# Refining a nanobody against L-rhamnose 1-epimerase

The target is a bacterial L-rhamnose 1-epimerase, or possibly one domain of it. The binding site combines helices, neighbouring strands and loops, with hydrophobic surfaces alongside acidic residues.

Target sequence: MANIQRFGSVSKVKPEKLEYYKKLHANPWPQINSMIKECNIQNYSIYYNDGYLFTYFEYIGNDYEADMAKMASDPETQRWWAECIPCLNPLSDDGPWLNMERVYRLD

Starting nanobody: QWQLVESGGGLVQAGGSLRLSCTASGFEIGDLIVGWYRQTAGNEREWVAFIFPIGIIQYADSVKGRFTISRDNAKNTVYLQMNSLKPEDTAVYYCAAYDAGYYWFGELNNYWGQGTPVTVSS

The predicted pose of the binder on its target:
């Protein structure tokens, strides 16, 4: 049985950047989706309501630190993050996304 | 063991300039995303500028054209050159360095400096 790590997180989007944020994610750069999959992330989705952005994704790899380091060293991924960061209004100083406590899961 | 130290803050008249420095010890600053933040009394910290390992730079709209971020890997230091300073730039300025992979998909505490106060008098 594969060990799946599941992440739910929240941020806010700046009102004046919402349309640009949606545009970026409607047609992501081709290498972005490929890199995320290569780093063993699956079922990655982002939801918007009333200024908030909510994400869910699963990690199915064996070495989270190594996969995240691989993603971070990719130049196209860095360019993508540089476009996304100015759109966000994060809820904490620890990063653009605040991880949430999971309080329920059904198989 | 792993530290960031800011310096270069002070009192300056409007229209003046300051250069902030953020020096790392215990790790290579060029391998991380490095950002400058500022905080005014009673408010949350606001993002000012970022520099990425590959050299991509982003600025907050409020400082574009006036502030310049740069990096000297030999000195393990990131700079924020602040020109045409305004009274509204008055804040405590913080440097932070992020492990890029954990920055986007993690909650790892990154490295923060102690802050360096900047006061711009009118």
């Amino acid at each position: 049985m594969a060990n799946i790590q599941r992440f739910g997180s929240v941020s806010k989007v700046k009102p004046e950047k919402l349309e640009y944020y949606k545009k970026l994610h409607a047609n992501p750069w081709p290498q972005i989706n490929s890199m995320i999959k290569e780093c063993n992330i699956q079922n990655y989705s982002i939801y918007y309501n009333d200024g908030y952005l909510f994400t869910y994704f699963e990690y199915i790899g064996n070495d989270y630190e190594a996969d995240m380091a691989k993603m971070a060293s990719d130049p196209e991924t860095q360019r993508w993050w540089a476009e996304c960061i100015p759109c966000l209004n994060p809820l904490s100083d620890d990063g653009p996304w605040l991880n949430m406590e999971r309080v329920y899961r059904l198989d | 063991q792993w530290q960031l130290v800011e310096s270069g803050g002070g009192l300056v008249q409007a229209g003046g300039s300051l250069r902030l420095s953020c020096t790392a010890s215990g790790f290579e600053i060029g391998d991380l995303i490095v950002g400058w933040y500022r905080q005014t009394a009673g408010n949350e910290r606001e993002w000012v500028a970022f520099i990425f390992p590959i050299g991509i730079i982003q600025y907050a709209d409020s400082v574009k054209g006036r502030f310049t971020i740069s990096r000297d890997n030999a000195k393990n230091t990131v700079y924020l050159q602040m020109n045409s300073l305004k009274p509204e730039d008055t804040a405590v300025y913080y440097c932070a360095a992020y492990d890029a992979g954990y920055y986007w998909f993690g909650e790892l505490n990154n490295y923060w400096g102690q802050g360096t106060p900047v006061t711009v008098s009118s």

Numbering runs sequentially along each chain, without an antibody scheme. All structures and binding effects here are computed estimates that only experiments could confirm.

Initially, the nanobody's second binding loop, CDR2, lies along the target's helical stretch from Pro75 to Pro86. Its third, CDR3, reaches hydrophobic target residues including Phe57, Met71 and Trp81, while framework Arg45 forms a salt bridge with target Asp93. Each trial mutates the best design so far, called the incumbent, and is compared with it.

## Trial 1

CDR3 receives arginine in place of Tyr102, leucine in place of Trp104 and glutamate in place of Phe105. The modelled interaction is about as strong, and the starting design remains the incumbent.

The pose shifts. Arg102 loses tyrosine's hydrogen bond to target Glu65, Leu104 leaves the target's Trp81 region for Met68, and Glu105 gives up hydrophobic packing to graze target Phe7 and Asn99. Ala100 gains contact with target Trp81, and Trp112 a hydrogen bond to target Asp93, which may partly compensate.

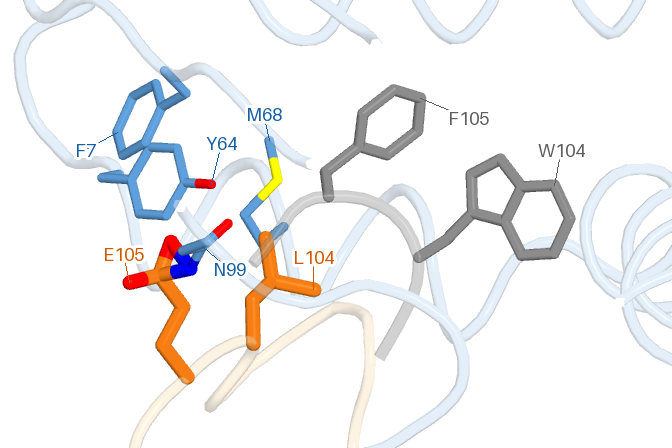
Glu105 and Leu104 (orange) replace phenylalanine and tryptophan (gray, overlaid on the new pose) near target Phe7, Tyr64, Met68 and Asn99 (blue). The close-ups each come from a single predicted structure, whose polar contacts are dashed; the text follows the consensus of the predictions, so the two can differ.

## Trial 2

With asparagine in place of Ile54 in CDR2, plus threonine in place of Tyr98 and glutamate in place of Ala100 in CDR3, the modelled interaction gets much weaker.

In the incumbent, Ile54 rests against target Pro75, Gln78 and Arg79, Tyr98 skims target Asp93, and Ala100 meets target Ala72. The variant cannot be placed reliably, so its contacts offer no explanation.

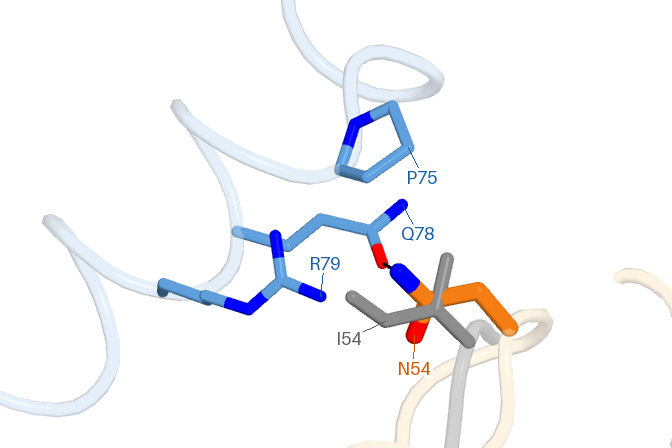
Asparagine in place of Ile54, near target Pro75, Gln78 and Arg79.

## Trial 3

CDR3 receives arginine in place of Gly101, leucine in place of Trp104 and glycine in place of Leu108. The modelled interaction gets much stronger, making this the incumbent.

The pose shifts. Whereas Trp104 lay against the target's Trp81 and Trp97 region, Leu104 meets target Tyr44, Phe57 and Met71, a patch suited to a nonpolar side chain. Arg101 turns glycine's faint contacts into packing against target Met68 and Ala69 and a salt bridge with Glu65. Gly108 gives up only a marginal contact. No single mutation can take the credit.

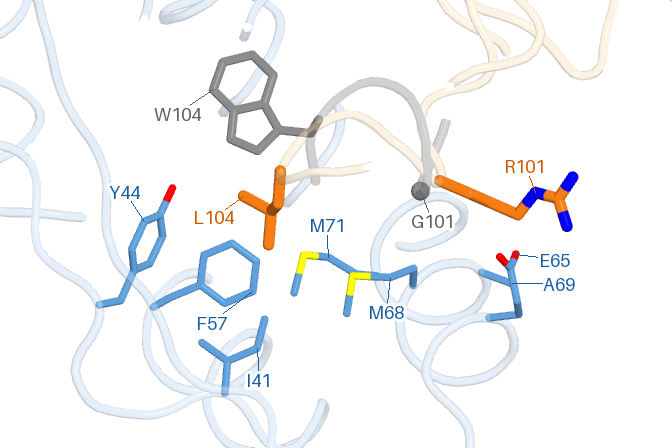
Leucine in place of Trp104 and arginine in place of Gly101, near target Tyr44, Phe57, Glu65, Met68 and Met71.

## Trial 4

Asparagine in place of Ile54, leucine in place of Ala100 and serine in place of Phe105 together weaken the modelled interaction.

Asn54 adds a hydrogen bond to target Gln78 but leaves Pro75. Leu100 extends beyond target Trp81 to Ala72 and Gln78. Ser105 sheds packing against target Gly8 and Phe57 and forms a backbone hydrogen bond to target Asn99, while Gly106 loses its own. This trial alone cannot separate these effects.

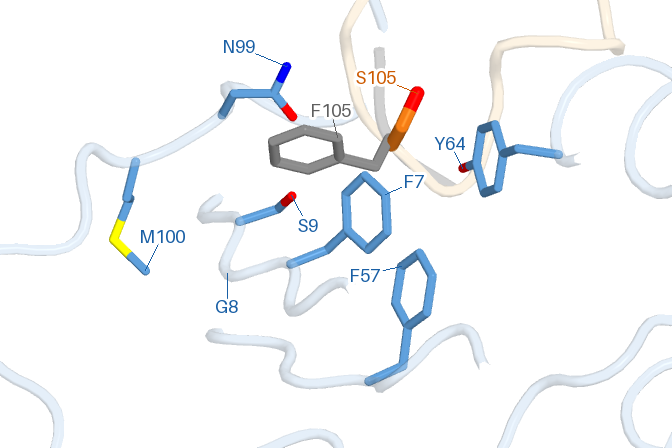
Serine in place of Phe105, near target Phe7, Gly8, Phe57, Tyr64 and Asn99.

## Trial 5

Asparagine in place of Ile54 now comes alone, and the modelled interaction is much weaker.

The backbone hydrogen bond to target Gln78 survives, but packing against Pro75 disappears. A polar amide probably covers the proline ring poorly. Since trial 4 suffers less, its other two mutations together appear to offset some of the damage.

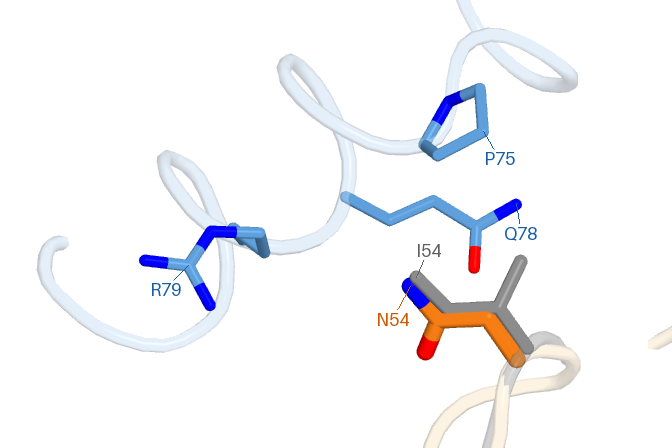
Asparagine in place of Ile54, beside target Pro75, Gln78 and Arg79.

## Trial 6

Alanine in place of Asn110, late in CDR3, leaves the modelled interaction essentially unchanged, and the incumbent stays.

Alanine still touches target Asp94 but cannot make asparagine's hydrogen bond to its backbone. That bond may be worth little here, since polar groups must give up water to pair with each other.

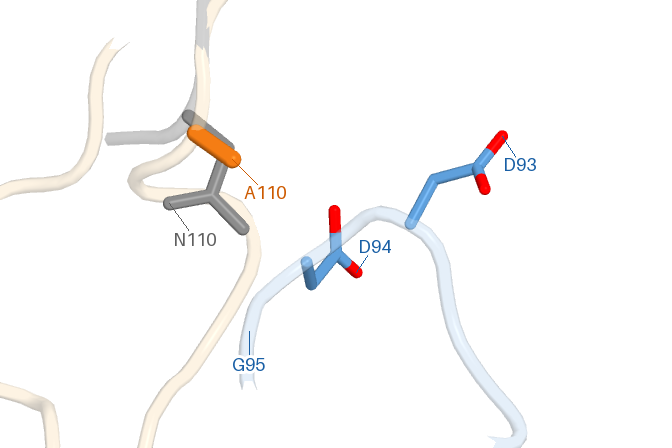
Alanine in place of Asn110, near target Asp93, Asp94 and Gly95.

## Trial 7

The mutations are alanine in place of Pro53 and leucine in place of Ile56 in CDR2, with glutamate in place of Tyr103 in CDR3. The modelled interaction weakens sharply.

Tyr103 spans target Trp81, Ile85, Pro96 and Trp97, whereas Glu103 finds no lasting partner. A carboxylate plausibly suits that nonpolar surface badly. However, Ala53 and Leu56 also draw away from target Gln78, so the cause may be shared.

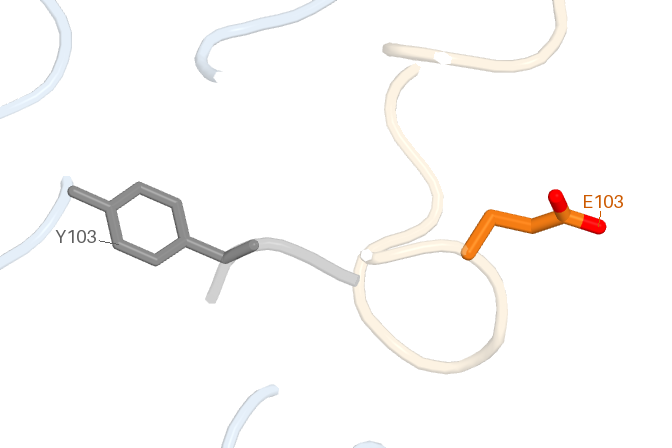
Glutamate in place of Tyr103, with the old binder overlaid on the new pose.

## Trial 8

With asparagine in place of Tyr98, leucine in place of Arg101 and histidine in place of Gly106, all in CDR3, the modelled interaction becomes far weaker.

Asn98 loses the ring's contact with target Pro96. Leu101 lacks the salt bridge to target Glu65 and hardly reaches Met68. Although His106 hydrogen-bonds to target Tyr64, Leu104 leaves target Tyr44 and Phe57, suggesting that the combination disturbs the loop's fit.

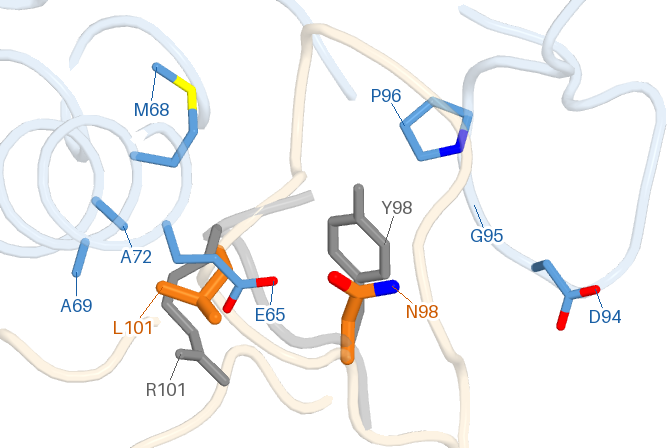
Leucine in place of Arg101 and asparagine in place of Tyr98, near target Glu65, Met68, Gly95 and Pro96.

## Trial 9

Aspartate in place of Pro53 makes the modelled interaction much weaker.

Aspartate exchanges proline's packing against target Gln78 for a hydrogen bond, but neighbouring Ile54 loses its backbone bond to that residue. Farther away, the binder's Tyr98 and Trp112 also lose contacts. Proline's rigid ring may hold CDR2 in a shape that seats the whole nanobody.

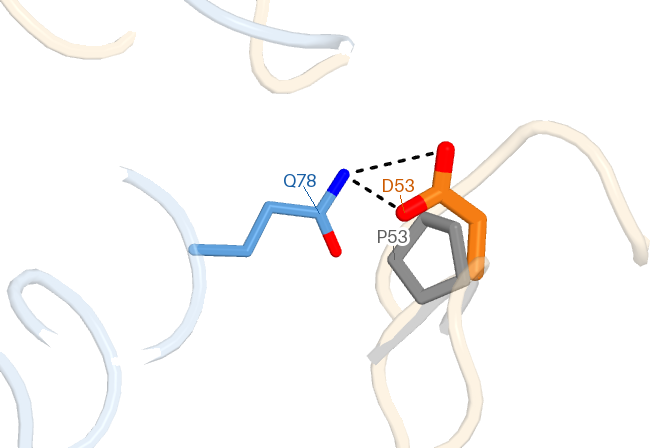
Aspartate in place of Pro53, beside target Gln78.

## Trial 10

Lysine in place of Asn109 in CDR3 strengthens the modelled interaction, and this variant becomes the incumbent.

Asparagine has no consistent partner, whereas lysine lies against target Asp94. The binder's Tyr103 also gains a hydrogen bond to target Trp97. Positive charge plausibly suits this acidic target loop, although no salt bridge to the lysine appears.

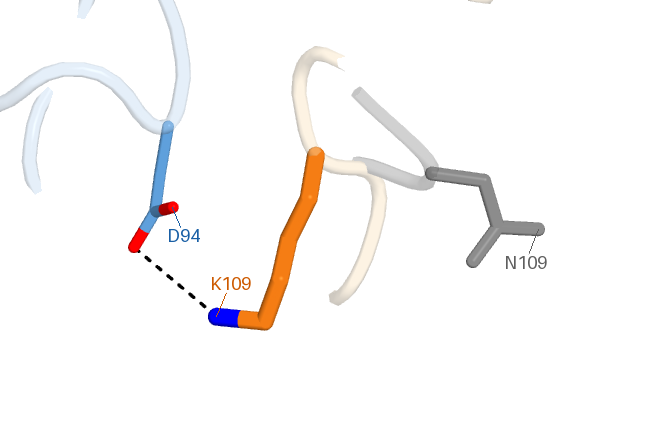
Lysine in place of Asn109 near target Asp94, with the old binder overlaid on the new pose.

## Trial 11

This trial puts leucine in place of Ile56, isoleucine in place of Gly108 and tyrosine in place of Lys109. A much weaker modelled interaction results.

Leu56 trades target Gln78 for Ala82, Ile108 adds bulk without a stable contact, and Tyr109 only brushes target Asp94. Tyr103 loses its hydrogen bond to target Trp97. Altered branching, reduced flexibility and lost charge could each contribute.

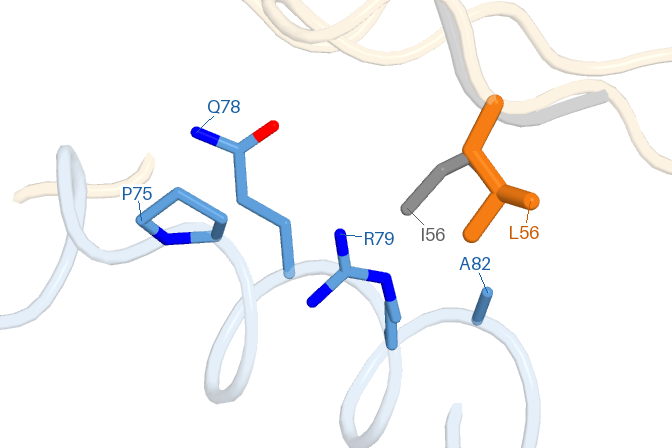
Leucine in place of Ile56, near target Pro75, Gln78, Arg79 and Ala82.

## Trial 12

With glutamine in place of Phe52 in CDR2, the modelled interaction gets far weaker.

Phenylalanine covers target Gln78, Trp81 and Ala82. Glutamine keeps only Gln78, hydrogen-bonding to its backbone, and the binder's Gln58 loses a bond to target Glu83. The new polar contact apparently cannot replace an aromatic face lying along the helix.

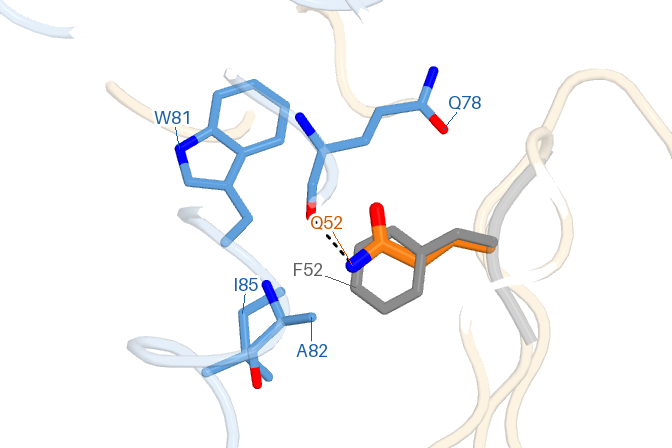
Glutamine in place of Phe52, near target Gln78, Trp81, Ala82 and Ile85.

## Trial 13

Leucine in place of Pro53 greatly weakens the modelled interaction.

Leu53 makes a backbone hydrogen bond to target Gln78, but neither it nor Phe52 now packs against that residue. A regained salt bridge between Arg101 and target Glu65 does not compensate. With both a charged and a hydrophobic replacement faring badly, proline's shape seems to be what matters.

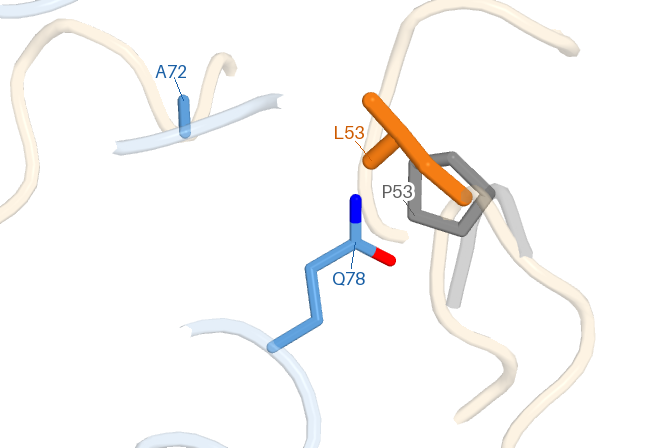
Leucine in place of Pro53, near target Ala72 and Gln78.

## Trial 14

Aspartate in place of Phe52, tryptophan in place of Leu104 and valine in place of Gly106 arrive together. The modelled interaction is much weaker.

No trustworthy pose emerges, so any explanation is tentative. The mutations put charge where a ring met target Trp81, add bulk where leucine met target Phe57, and restrict a backbone that bonded to target Asn99.

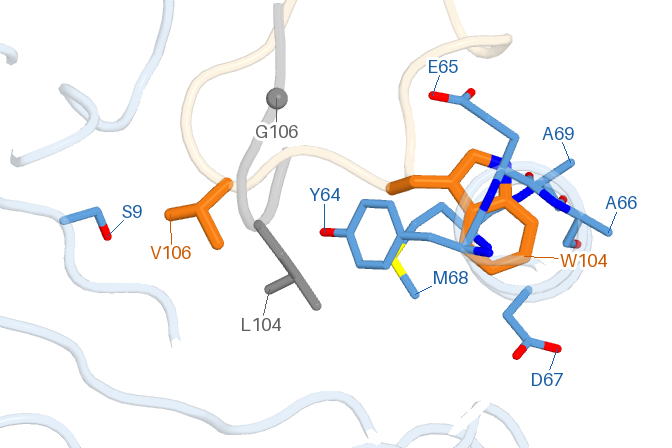
Tryptophan in place of Leu104 and valine in place of Gly106, overlaid on the earlier pose near target Ser9 and Tyr64 through Ala69.

## Trial 15

Serine in place of Phe105, this time alone, makes the modelled interaction stronger and is carried into the incumbent.

Serine keeps contact with target Phe7, gives up Gly8 and Phe57, and switches its backbone hydrogen bond from target Tyr64 to Asn99. Gly106 now pairs backbone to backbone with target Asn99, which Glu107 also touches. A smaller side chain may let the loop settle there. Its companions in trial 4 may have masked this benefit, though the incumbent also differed.

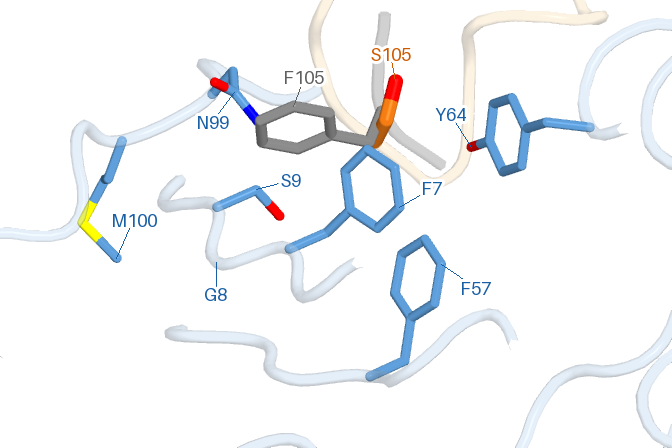
Serine in place of Phe105, beside target Phe7, Gly8, Phe57, Tyr64 and Asn99.

## Trial 16

With leucine in place of Ile54, phenylalanine in place of Leu104 and alanine in place of Asn110, the modelled interaction gets weaker.

Phe104 keeps leucine's partners and adds target Ile41, but Ser105 and Gly106 lose their backbone bonds to target Asn99. Leu54 leaves target Arg79, and Ala110 forfeits hydrogen bonds to target Asp93 and Asp94. These scattered losses seem to outweigh the extra packing.

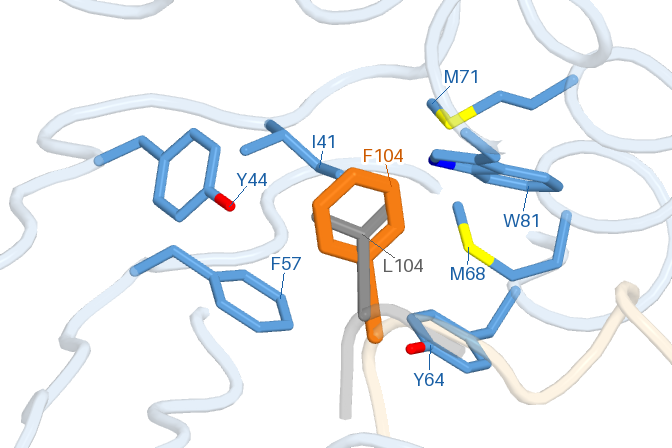
Phenylalanine in place of Leu104, near target Ile41, Tyr44, Phe57 and Met71.

## Trial 17

Valine in place of Arg101 makes no clear difference to the modelled interaction, so arginine stays.

Both side chains rest against target Met68 and Ala69, and in this incumbent arginine has no salt bridge to target Glu65. Nonpolar contact therefore appears sufficient here, without the charge.

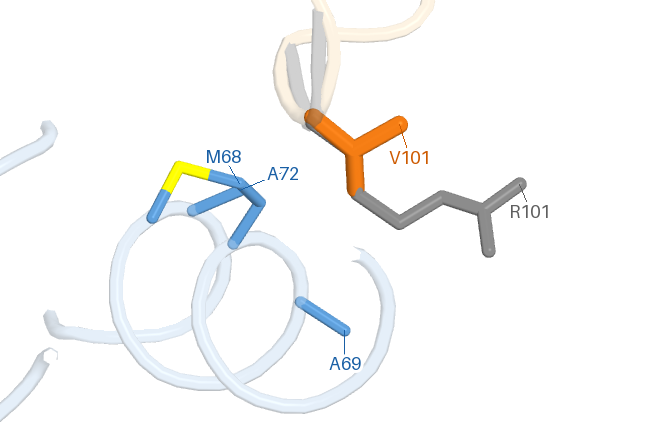
Valine in place of Arg101, near target Met68, Ala69 and Ala72.

## Trial 18

Arginine in place of Tyr98 yields a weaker modelled interaction.

Arginine retains contact with target Gly95 and Pro96 and adds a hydrogen bond to the backbone of target Asp94. Despite other gains, Tyr103 parts from target Trp97 and Ser105 from target Phe7, suggesting that the cost falls elsewhere in CDR3.

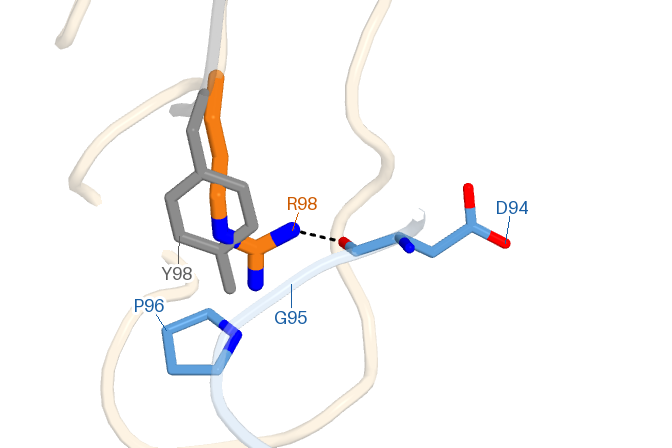
Arginine in place of Tyr98, near target Asp94, Gly95 and Pro96.

## The resulting design

The best design comes from trial 15, with a modelled interaction much stronger than the start's and a confidently predicted interface. It carries Arg101, Leu104, Ser105, Gly108 and Lys109, all in CDR3.

Final nanobody: QWQLVESGGGLVQAGGSLRLSCTASGFEIGDLIVGWYRQTAGNEREWVAFIFPIGIIQYADSVKGRFTISRDNAKNTVYLQMNSLKPEDTAVYYCAAYDARYYLSGEGKNYWGQGTPVTVSS

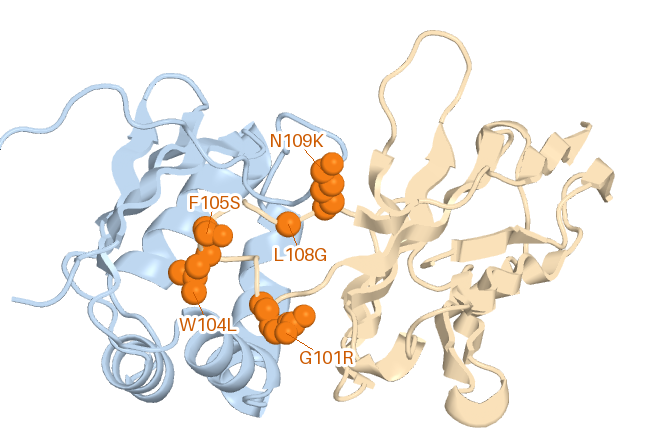
The final complex, with the target pale blue, the binder pale orange and the mutated side chains as orange spheres.

## What this target wants from a binder

Along the target helix around Gln78, the predictions favor a nonpolar, well-shaped CDR2: aromatic Phe52, rigid Pro53 and hydrophobic Ile54. Single mutations support each choice.

In CDR3, they favor small Ser105, with backbone pairing from Gly106 to target Asn99, a tyrosine at 98 against target Pro96, and a lysine at 109 near the acidic loop, although its direct contact does not persist in the final model. Aromatic Tyr103 against target Trp97, aliphatic Leu104 against target Tyr44, Phe57 and Met71, and flexible Gly108 also look suitable, on evidence from combined mutations only. Binder position 101 accepts arginine or valine, and 110 tolerates alanine when tried alone.

The predictions argue against polar replacements at binder positions 52 and 54, replacing Pro53 and, less certainly, charge at 103 or bulk at 106. Above all, they discourage trading the close fit against the target's Gln78 helix for an extra hydrogen bond.